# Editing a minibinder against a PqqD family protein

The target, a PqqD family protein from an Ignavibacteria bacterium: MIKSIFKKLSKQKTRIQNQVNLYDLIPQRNFEYEINKENLVNILVPKFSNKFLVQNLLPRLKAPYIKIKLDEIGSAVWLEIDGQKNVGEIARQLEERFGERIQPIEERLAKFFAQLNSNKFITFKKKE

The starting binder, 64 residues long: DDDERRELEEDLRLAEEMLEEIKRDGPPSPEEFRAILEDIRRYIRFWRNFSLDSWNGGFKFKVQ

Here is the predicted structure of the unmutated complex.
């Protein structure tokens, strides 16, 4: 009985110590962007990263970037990313601006930041 | 959609022309050539995967 209680307390402590809350992470943008004619964000993603292709192929292309258009809410999220605010502060500001339109904000932001991160549109930097 | 496909096809045509120039004028090392091909493959996969998986709430793929 005492061993069982001890094991439960140890698991709780481990969970608390090992939890990384998305809301504590500080996102930063990896690419430039522009505001398009619809007043929405286009992320400017270079078509190539290999140095030879950048030097010898990109100049021949009609456009050196892929433009990733974000919708109204996605644009607002992107514009709040400044490399200083954590996701929690961004969420609070977006909730104030959009109200019910952004709900359920926790799930939506988690998915959106995961997509931004997996596509390397952002990185999360260390707290300082 | 059709404009995006045309741009991808034109980009790939220009990449092919560049690759043929490389072969004639002194090909890069096999390692360098592999890295070039990998970046081209990554570009093709980005078009395929991103356009199919675009999320209307957050992402929309658009080429200019």
């Amino acid at each position: 009985m005492i061993k069982s209680i001890f094991k439960k307390l140890s698991k709780q402590k481990t969970r608390i110590q090992n939890q990384v809350n998305l809301y504590d992470l500080i996102p930063q943008r990896n690419f430039e962007y522009e505001i398009n004619k619809e007043n929405l964000v286009n992320i400017l993603v270079p078509k190539f990263s290999n140095k030879f292709l950048v030097q010898n192929l990109l100049p021949r292309l009609k456009a050196p970037y892929i433009k990733i258009k974000l919708d109204e809410i996605g644009s607002a999220v992107w514009l709040e990313i400044d490399g200083q605010k954590n996701v929690g502060e961004i969420a609070r500001q977006l909730e104030e601006r959009f109200g019910e339109r952004i709900q359920p904000i926790e799930e939506r932001l988690a998915k959106f930041f995961a997509q931004l991160n997996s596509n390397k549109f952002i990185t999360f930097k260390k707290k300082e | 959609d059709d404009d995006e496909r045309r741009e991808l096809e034109e980009d790939l045509r220009l990449a092919e022309e560049m690759l043929e120039e490389i072969k004639r004028d002194g090909p890069p090392s096999p390692e360098e050539f592999r890295a070039i091909l990998e970046d081209i493959r990554r570009y093709i996969r980005f078009w395929r995967n991103f356009s199919l998986d675009s999320w209307n709430g957050g992402f929309k793929f658009k080429v200019q």

The site included a target loop and helix running from Lys47 to Leu61, a strand from Ile66 to Leu70, and a helical face carrying Phe112, Gln115 and Asn119. The binder met it with two helices and a C-terminal tail. All structures and outcomes here were computed, and none has been checked by experiment. Each mutant was compared with the reference, the best design up to that point.

## The helical contacts

Introduced into the starting binder, Y43R and F50R were a large predicted setback for binding. No reliable pose emerged. Binder Tyr43 had lain against target Lys47, Phe48 and Ile66, and binder Phe50 against target Ile68, Asn119 and Phe121. Charged arginines probably suited these largely nonpolar patches poorly.

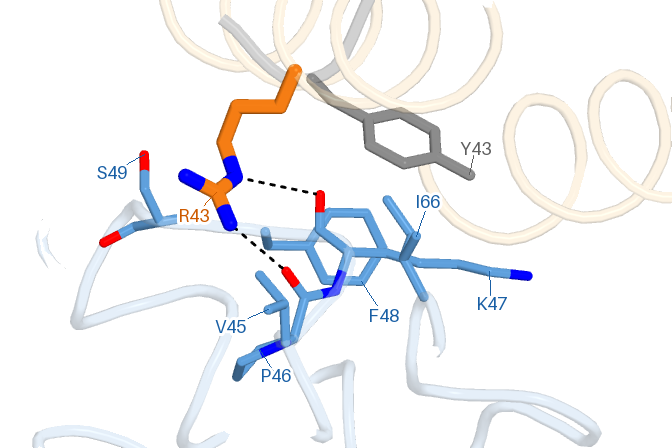
Y43R near target Lys47, Phe48 and Ile66, with the old side chain gray, the new one orange and target residues blue. Throughout, dashed lines are the polar contacts of just the one model drawn; the text follows the consensus of the predictions, so the two can differ.

With D11E, D39S, K60Q and F61H made, binding was expected to be poorer. Binder Glu11 kept the salt bridge to target Lys47, and Gln60 kept a backbone hydrogen bond to target Lys69. However, binder Ser39 lost aspartate's hydrogen bonds to the backbone of target Ser49 and Asn50, and His61 gave up packing on target Ile66 and Ile68. Either loss could have mattered.

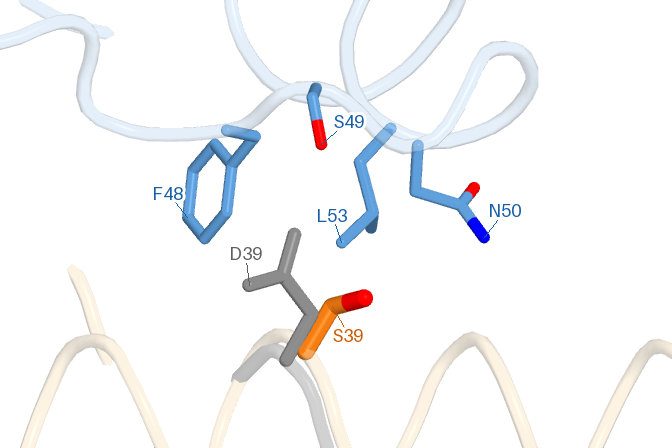
D39S beside target Phe48, Ser49, Asn50 and Leu53.

With I22M, F46W, F50L and Q64H installed, the mutant was modelled as an inferior binder. Binder positions 22 and 64 kept their partners. Binder Trp46 reached target Val45 but left Ile68, while binder Leu50 retained only target Asn119. The two phenylalanines apparently covered target Ile68 better.

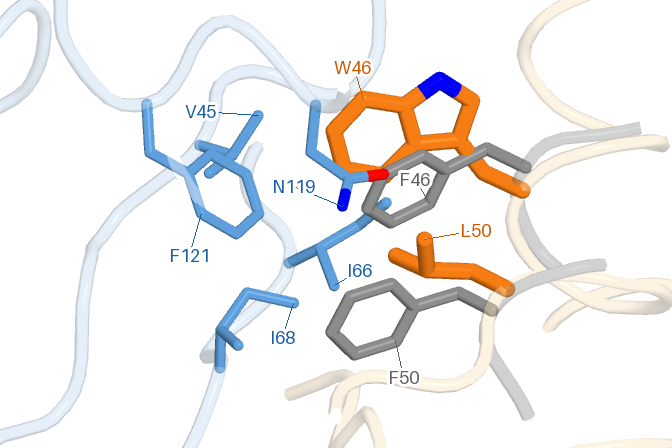
F46W and F50L among target Val45, Ile66, Ile68, Asn119 and Phe121.

In this binder, E7Y, M18F, D39Q and V63E reduced predicted binding. The pose shifted. Binder Tyr7 could not replace glutamate's salt bridge to target Lys47, Phe18 lacked methionine's contact with target Arg60, and Glu63 found no steady partner. Binder Gln39 preserved the hydrogen bonds to the target loop, so the cost may have lain elsewhere.

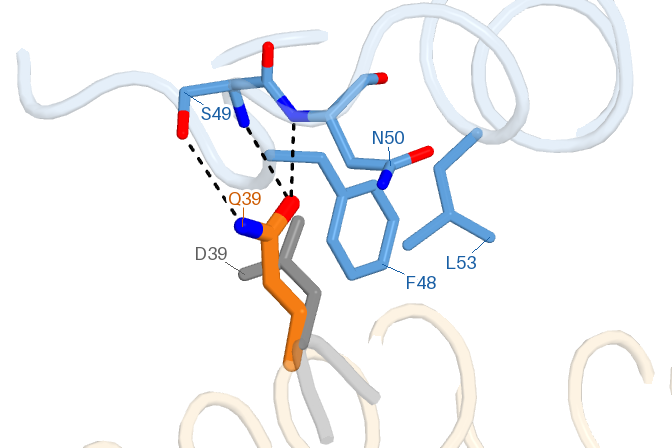
D39Q beside target Phe48, Ser49, Asn50 and Leu53.

## The tail and its surroundings

Introduced together, E21K and K60Y were a roughly neutral change for predicted binding, and the starting design remained the reference. Binder position 21 lost its salt bridge to target Arg60, but binder Glu17 took over, perhaps compensating. Binder Tyr60 traded the backbone bond to target Lys69 for packing on target Asp71.

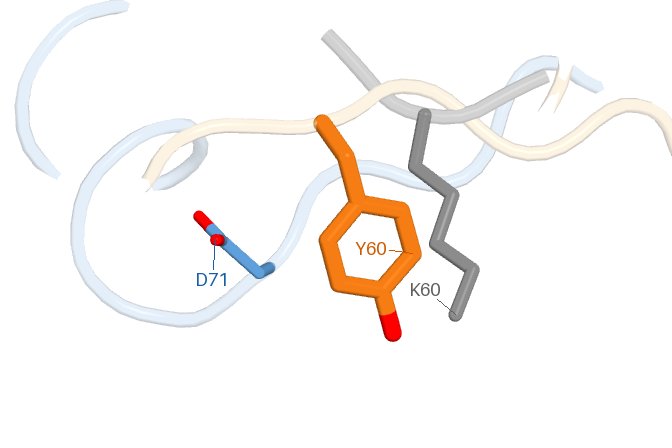
K60Y near target Asp71, with the old binder laid onto the new pose.

With D39I and F59L made, binding was expected to be much poorer. The complex had no dependable model. Isoleucine could not supply binder Asp39's side-chain hydrogen bonds, and leucine offered less surface than binder Phe59 had laid on target Leu70, Phe112 and Gln115.

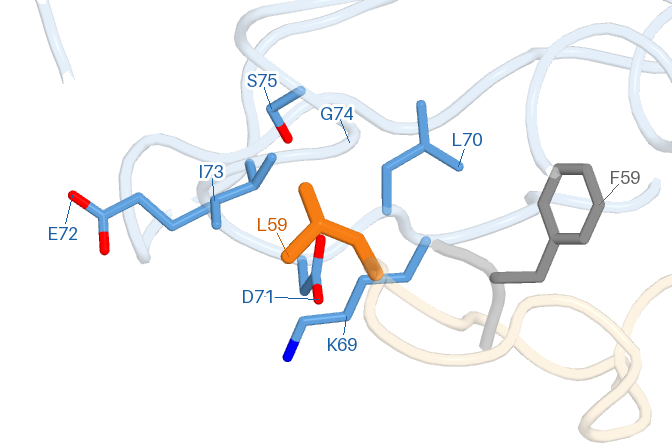
F59L near target Lys69, Leu70 and Asp71, with the mutant laid onto the earlier pose.

With I36A and F59Y installed, the mutant was modelled as a roughly equivalent binder and was not kept. Binder Ala36 lost target Phe52 but still touched Leu53, which binder Ile40 now also reached. Binder Tyr59 retained only target Phe112, though keeping an aromatic ring may have helped.

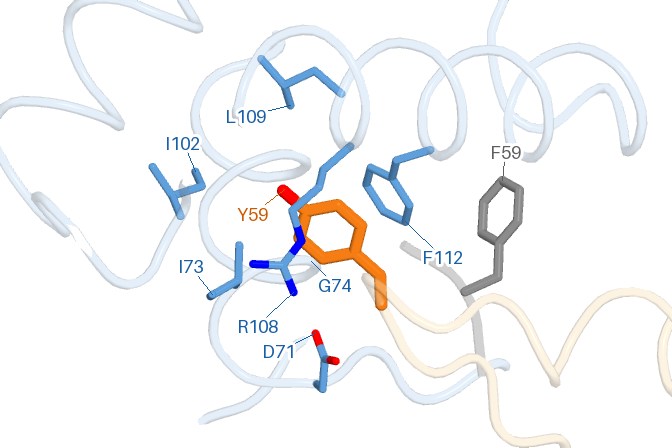
F59Y near target Ile73, Leu109 and Phe112, with the old binder laid onto the new pose.

In this binder, K60R and K62P barely altered predicted binding and were set aside. The pose moved, and binder Arg60 lost the backbone bond to target Lys69. Binder Pro62 removed a like-charge pairing with that lysine, bonded through its backbone to target Arg108, and rested on target Lys111 and Phe112. Gains and losses seemed to cancel.

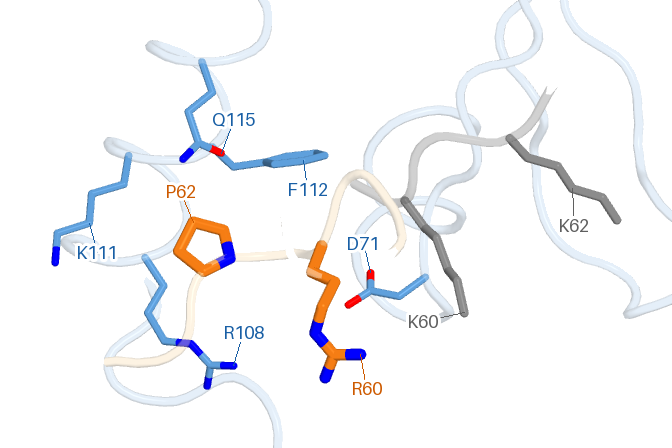
K62P and K60R near target Asp71, Arg108 and Phe112, with the old binder laid onto the new pose.

Introduced together, Y43F, N49R, F61L and V63F were a predicted improvement, and this mutant became the reference. Binder Phe43 kept tyrosine's contacts without the hydroxyl, and the previously idle position 49 gained a hydrogen bond to target Asn119.

The pose shifted and the tail changed partners. Binder Phe59 took over target Ile66 and Ile68 from position 61, while binder Leu61 packed on target Leu70, Phe112, Gln115 and Phe121. Both made backbone hydrogen bonds with target Lys69. Where binder Val63 had only grazed the strand, Phe63 settled among target Ile73, Val77, Ile102, Arg108, Leu109 and Phe112, its backbone bonding to target Asp71. Filling this largely hydrophobic pocket plausibly helped, although no edit was tested alone.

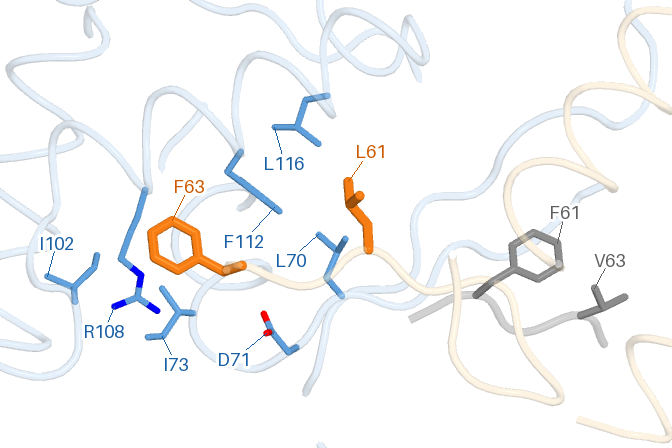
F61L and V63F among target Leu70, Ile73, Ile102 and Phe112, with the old binder laid onto the new pose.

## Around target Lys47 to Leu61

With L8F and M18A made, binding was expected to be better, and both edits were carried into a new reference. Binder position 8 went from marginal contact to no steady contact. Binder Ala18 kept target Leu57 but released Phe52 and Asn56. Binder Ile22 then reached target Asn56, and binder Pro28 and Glu32 reached target Phe52. The smaller side chain may have let these neighbours approach.

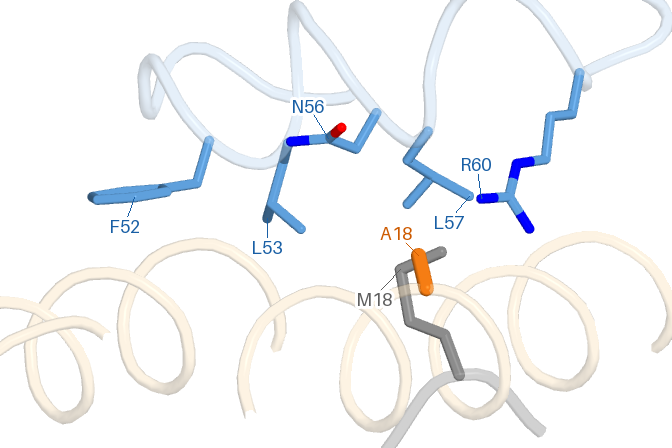
M18A facing target Phe52, Asn56 and Leu57.

With D39S, R49Y, F59M and L61R installed, the mutant was modelled as a far inferior binder. The pose shifted, binder Ser39 lost the bonds to the target loop, and binder Tyr49, Met59 and Arg61 held no steady contacts. Arginine was probably ill suited to the nonpolar surface that binder Leu61 had covered.

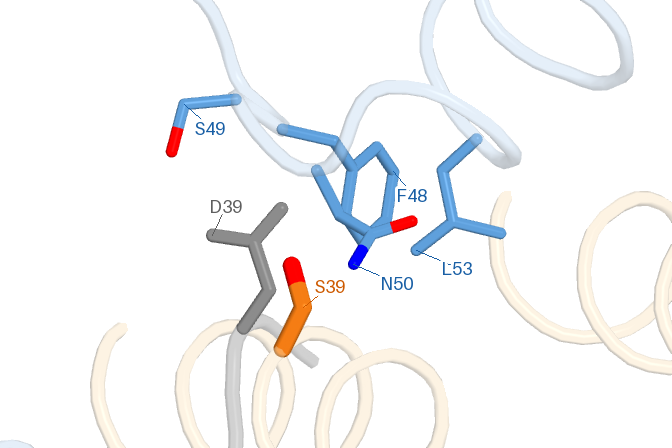
D39S beside target Phe48, Ser49, Asn50 and Leu53.

In this binder, D11S, E21Q, D39S and K62R sharply reduced predicted binding. Binder Ser11 offered target Lys47 a hydrogen bond in place of a salt bridge. Binder Gln21 lost target Arg60, though binder Glu17 again stepped in. Binder Ser39 only brushed the target loop, and Arg62 loosened the contact with target Asp71. Removing several acidic anchors at once was the likely cost.

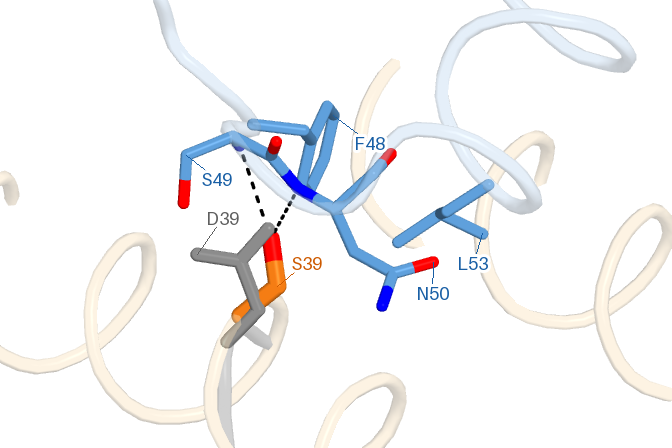
D39S against the target's Phe48, Ser49, Asn50 and Leu53.

Introduced together, P28G, E32W, R42E and Q64T were a large predicted setback. No trustworthy pose remained. Binder Pro28 and Glu32 had flanked target Phe52, Arg42 had bonded to the backbone of target Lys47, and the Gln64 backbone had bonded to target Arg108. Glutamate could not donate arginine's hydrogen bond, but the contacts singled out no cause.

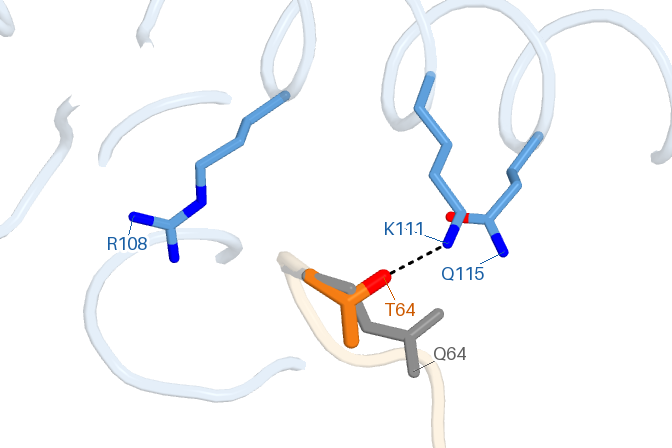
Q64T near target Arg108, Lys111 and Gln115.

With A15G and D39H made, binding was expected to be much poorer. The binder could not be placed with confidence. Glycine removed the methyl group that had touched target Leu57 and may have weakened the binder's first helix. Histidine was probably a poor substitute for binder Asp39's compact carboxylate against the target loop.

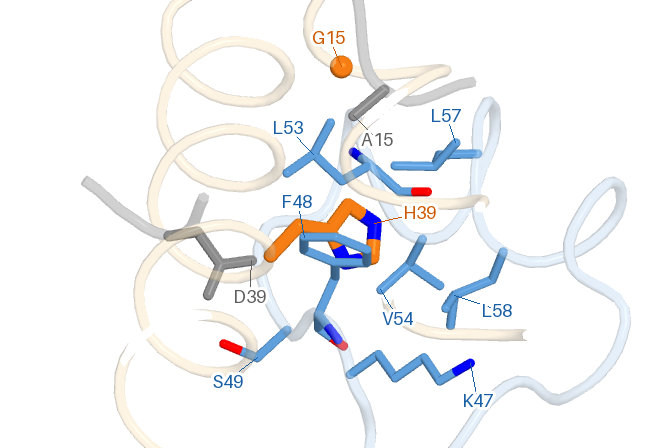
D39H and A15G near target Phe48, Ser49, Leu53 and Leu57, with the mutant laid onto the earlier pose.

With F43Q and Q64D installed, the mutant was modelled as a far inferior binder. Its pose was unresolved. Binder position 64 had bonded through its backbone, whereas binder Phe43 had covered target Lys47, Phe48 and Ile66. Together with the earlier Y43R mutant, this suggested a need for a ring at position 43.

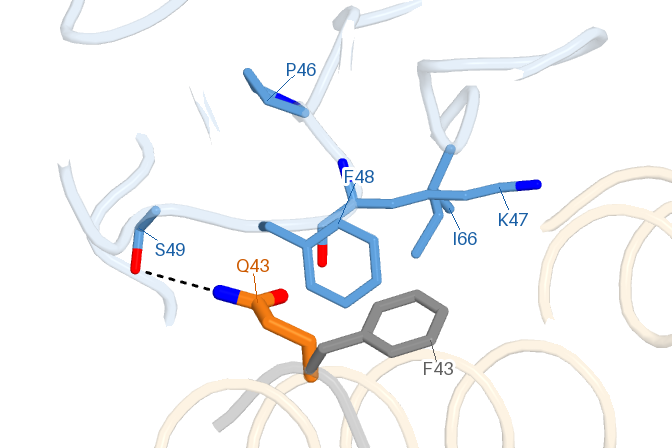
F43Q near target Lys47, Phe48 and Ile66.

## The target strand and adjoining pocket

In this binder, D11Y, A35L, F59D and F63V greatly reduced predicted binding. No credible pose was found. Binder Ala35 had barely met target Asn50, but the other edits removed the charge paired with target Lys47, the ring on target Ile66 and Ile68, and the ring in the pocket. Any of these could have contributed.

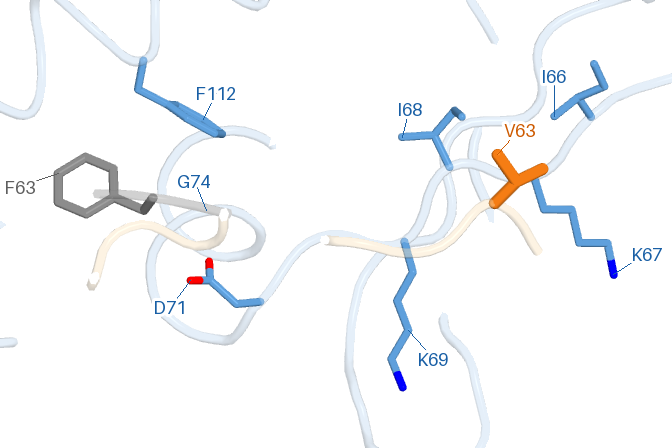
F63V near target Ile68, Lys69, Asp71 and Phe112, with the mutant laid onto the earlier pose.

Introduced together, P28F and F50M were a large predicted setback. Binder Phe28 still touched target Phe52, but binder Met50 lost phenylalanine's hold on target Ile68, Asn119 and Phe121. Binder Glu7 also lost its salt bridge to target Lys47. A flexible chain at position 50 apparently could not replace the flat ring.

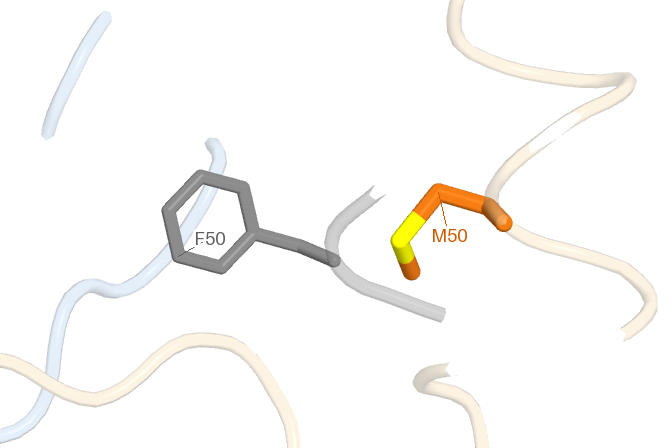
F50M with the old binder laid onto the new pose and no target residue near enough to draw.

With P28F and F59P made, binding was expected to be much poorer. Binder Phe28 again met target Phe52. Binder Pro59 kept target Ile68 and the backbone bond to Lys69 but lost Ile66, and binder Ile22 left target Asn56. These modest changes did not fully explain the drop, and P28F may have contributed to both this result and the previous one.

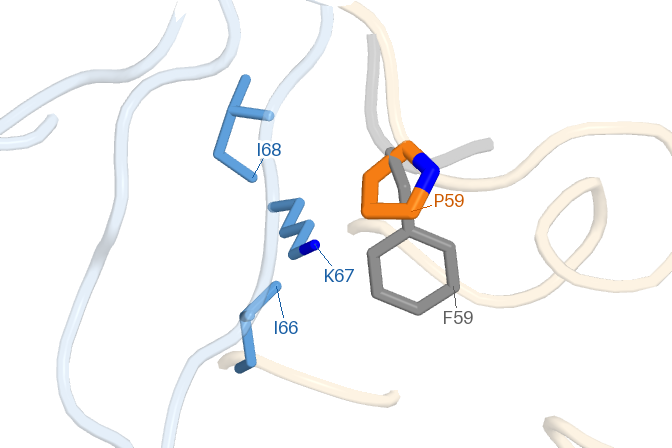
F59P beside target Ile66, Lys67 and Ile68.

With F59V and L61M installed, the mutant was modelled as a far inferior binder. Binder Met61 kept leucine's contacts and added target Leu116. Binder Val59, like proline, kept the backbone bond but fell short of target Ile66. That suggested a need for a large side chain there, though methionine's flexibility may also have cost something.

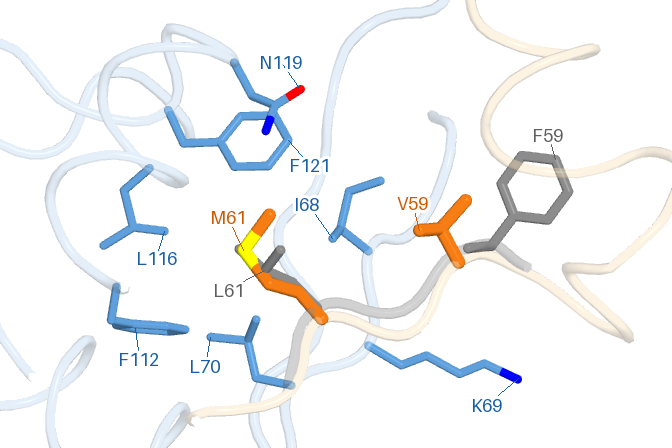
L61M and F59V among target Ile68, Lys69, Leu70, Phe112 and Leu116.

## What the target wants

The best design carried L8F, M18A, Y43F, N49R, F61L and V63F. It was predicted to bind better than the starting design, with a confidently modelled interface.

Its sequence: DDDERREFEEDLRLAEEALEEIKRDGPPSPEEFRAILEDIRRFIRFWRRFSLDSWNGGFKLKFQ

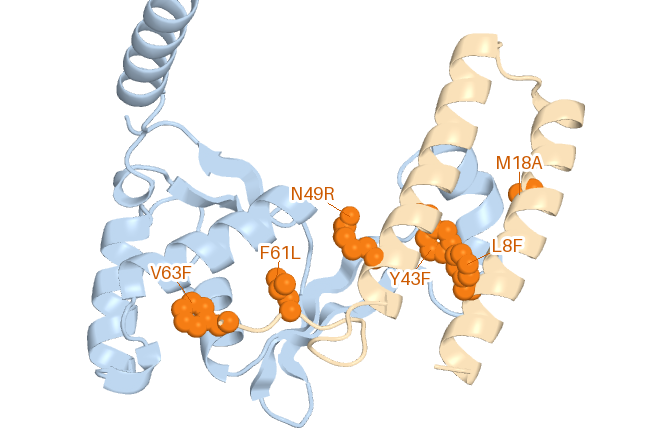
The final complex, with the target pale blue, the binder pale orange and side chains that differ from the start as orange spheres.

The predictions favored aromatic rings at binder positions 43, 46, 50 and 59, spread over target Phe48, Ile66, Ile68 and Phe121. They also favored a tail bonded to the backbone of target Lys69, with binder Leu61 on target Leu70 and Phe112 and binder Phe63 in the adjoining pocket.

The preferred polar anchors were binder Asp39 against target Ser49 and Asn50, acids at binder positions 7 and 11 for target Lys47, and an acid within reach of target Arg60. Binder Arg42 and Arg49 supplied hydrogen bonds to target Lys47 and Asn119, and a small residue at binder position 18 suited the surface around target Leu57.

The predictions disfavored charged or polar groups on the hydrophobic patches, loss of the ring at binder position 50 or 59, and replacement of binder Asp39 or Pro28. Because the edits always came in groups, each single-position preference remained an inference.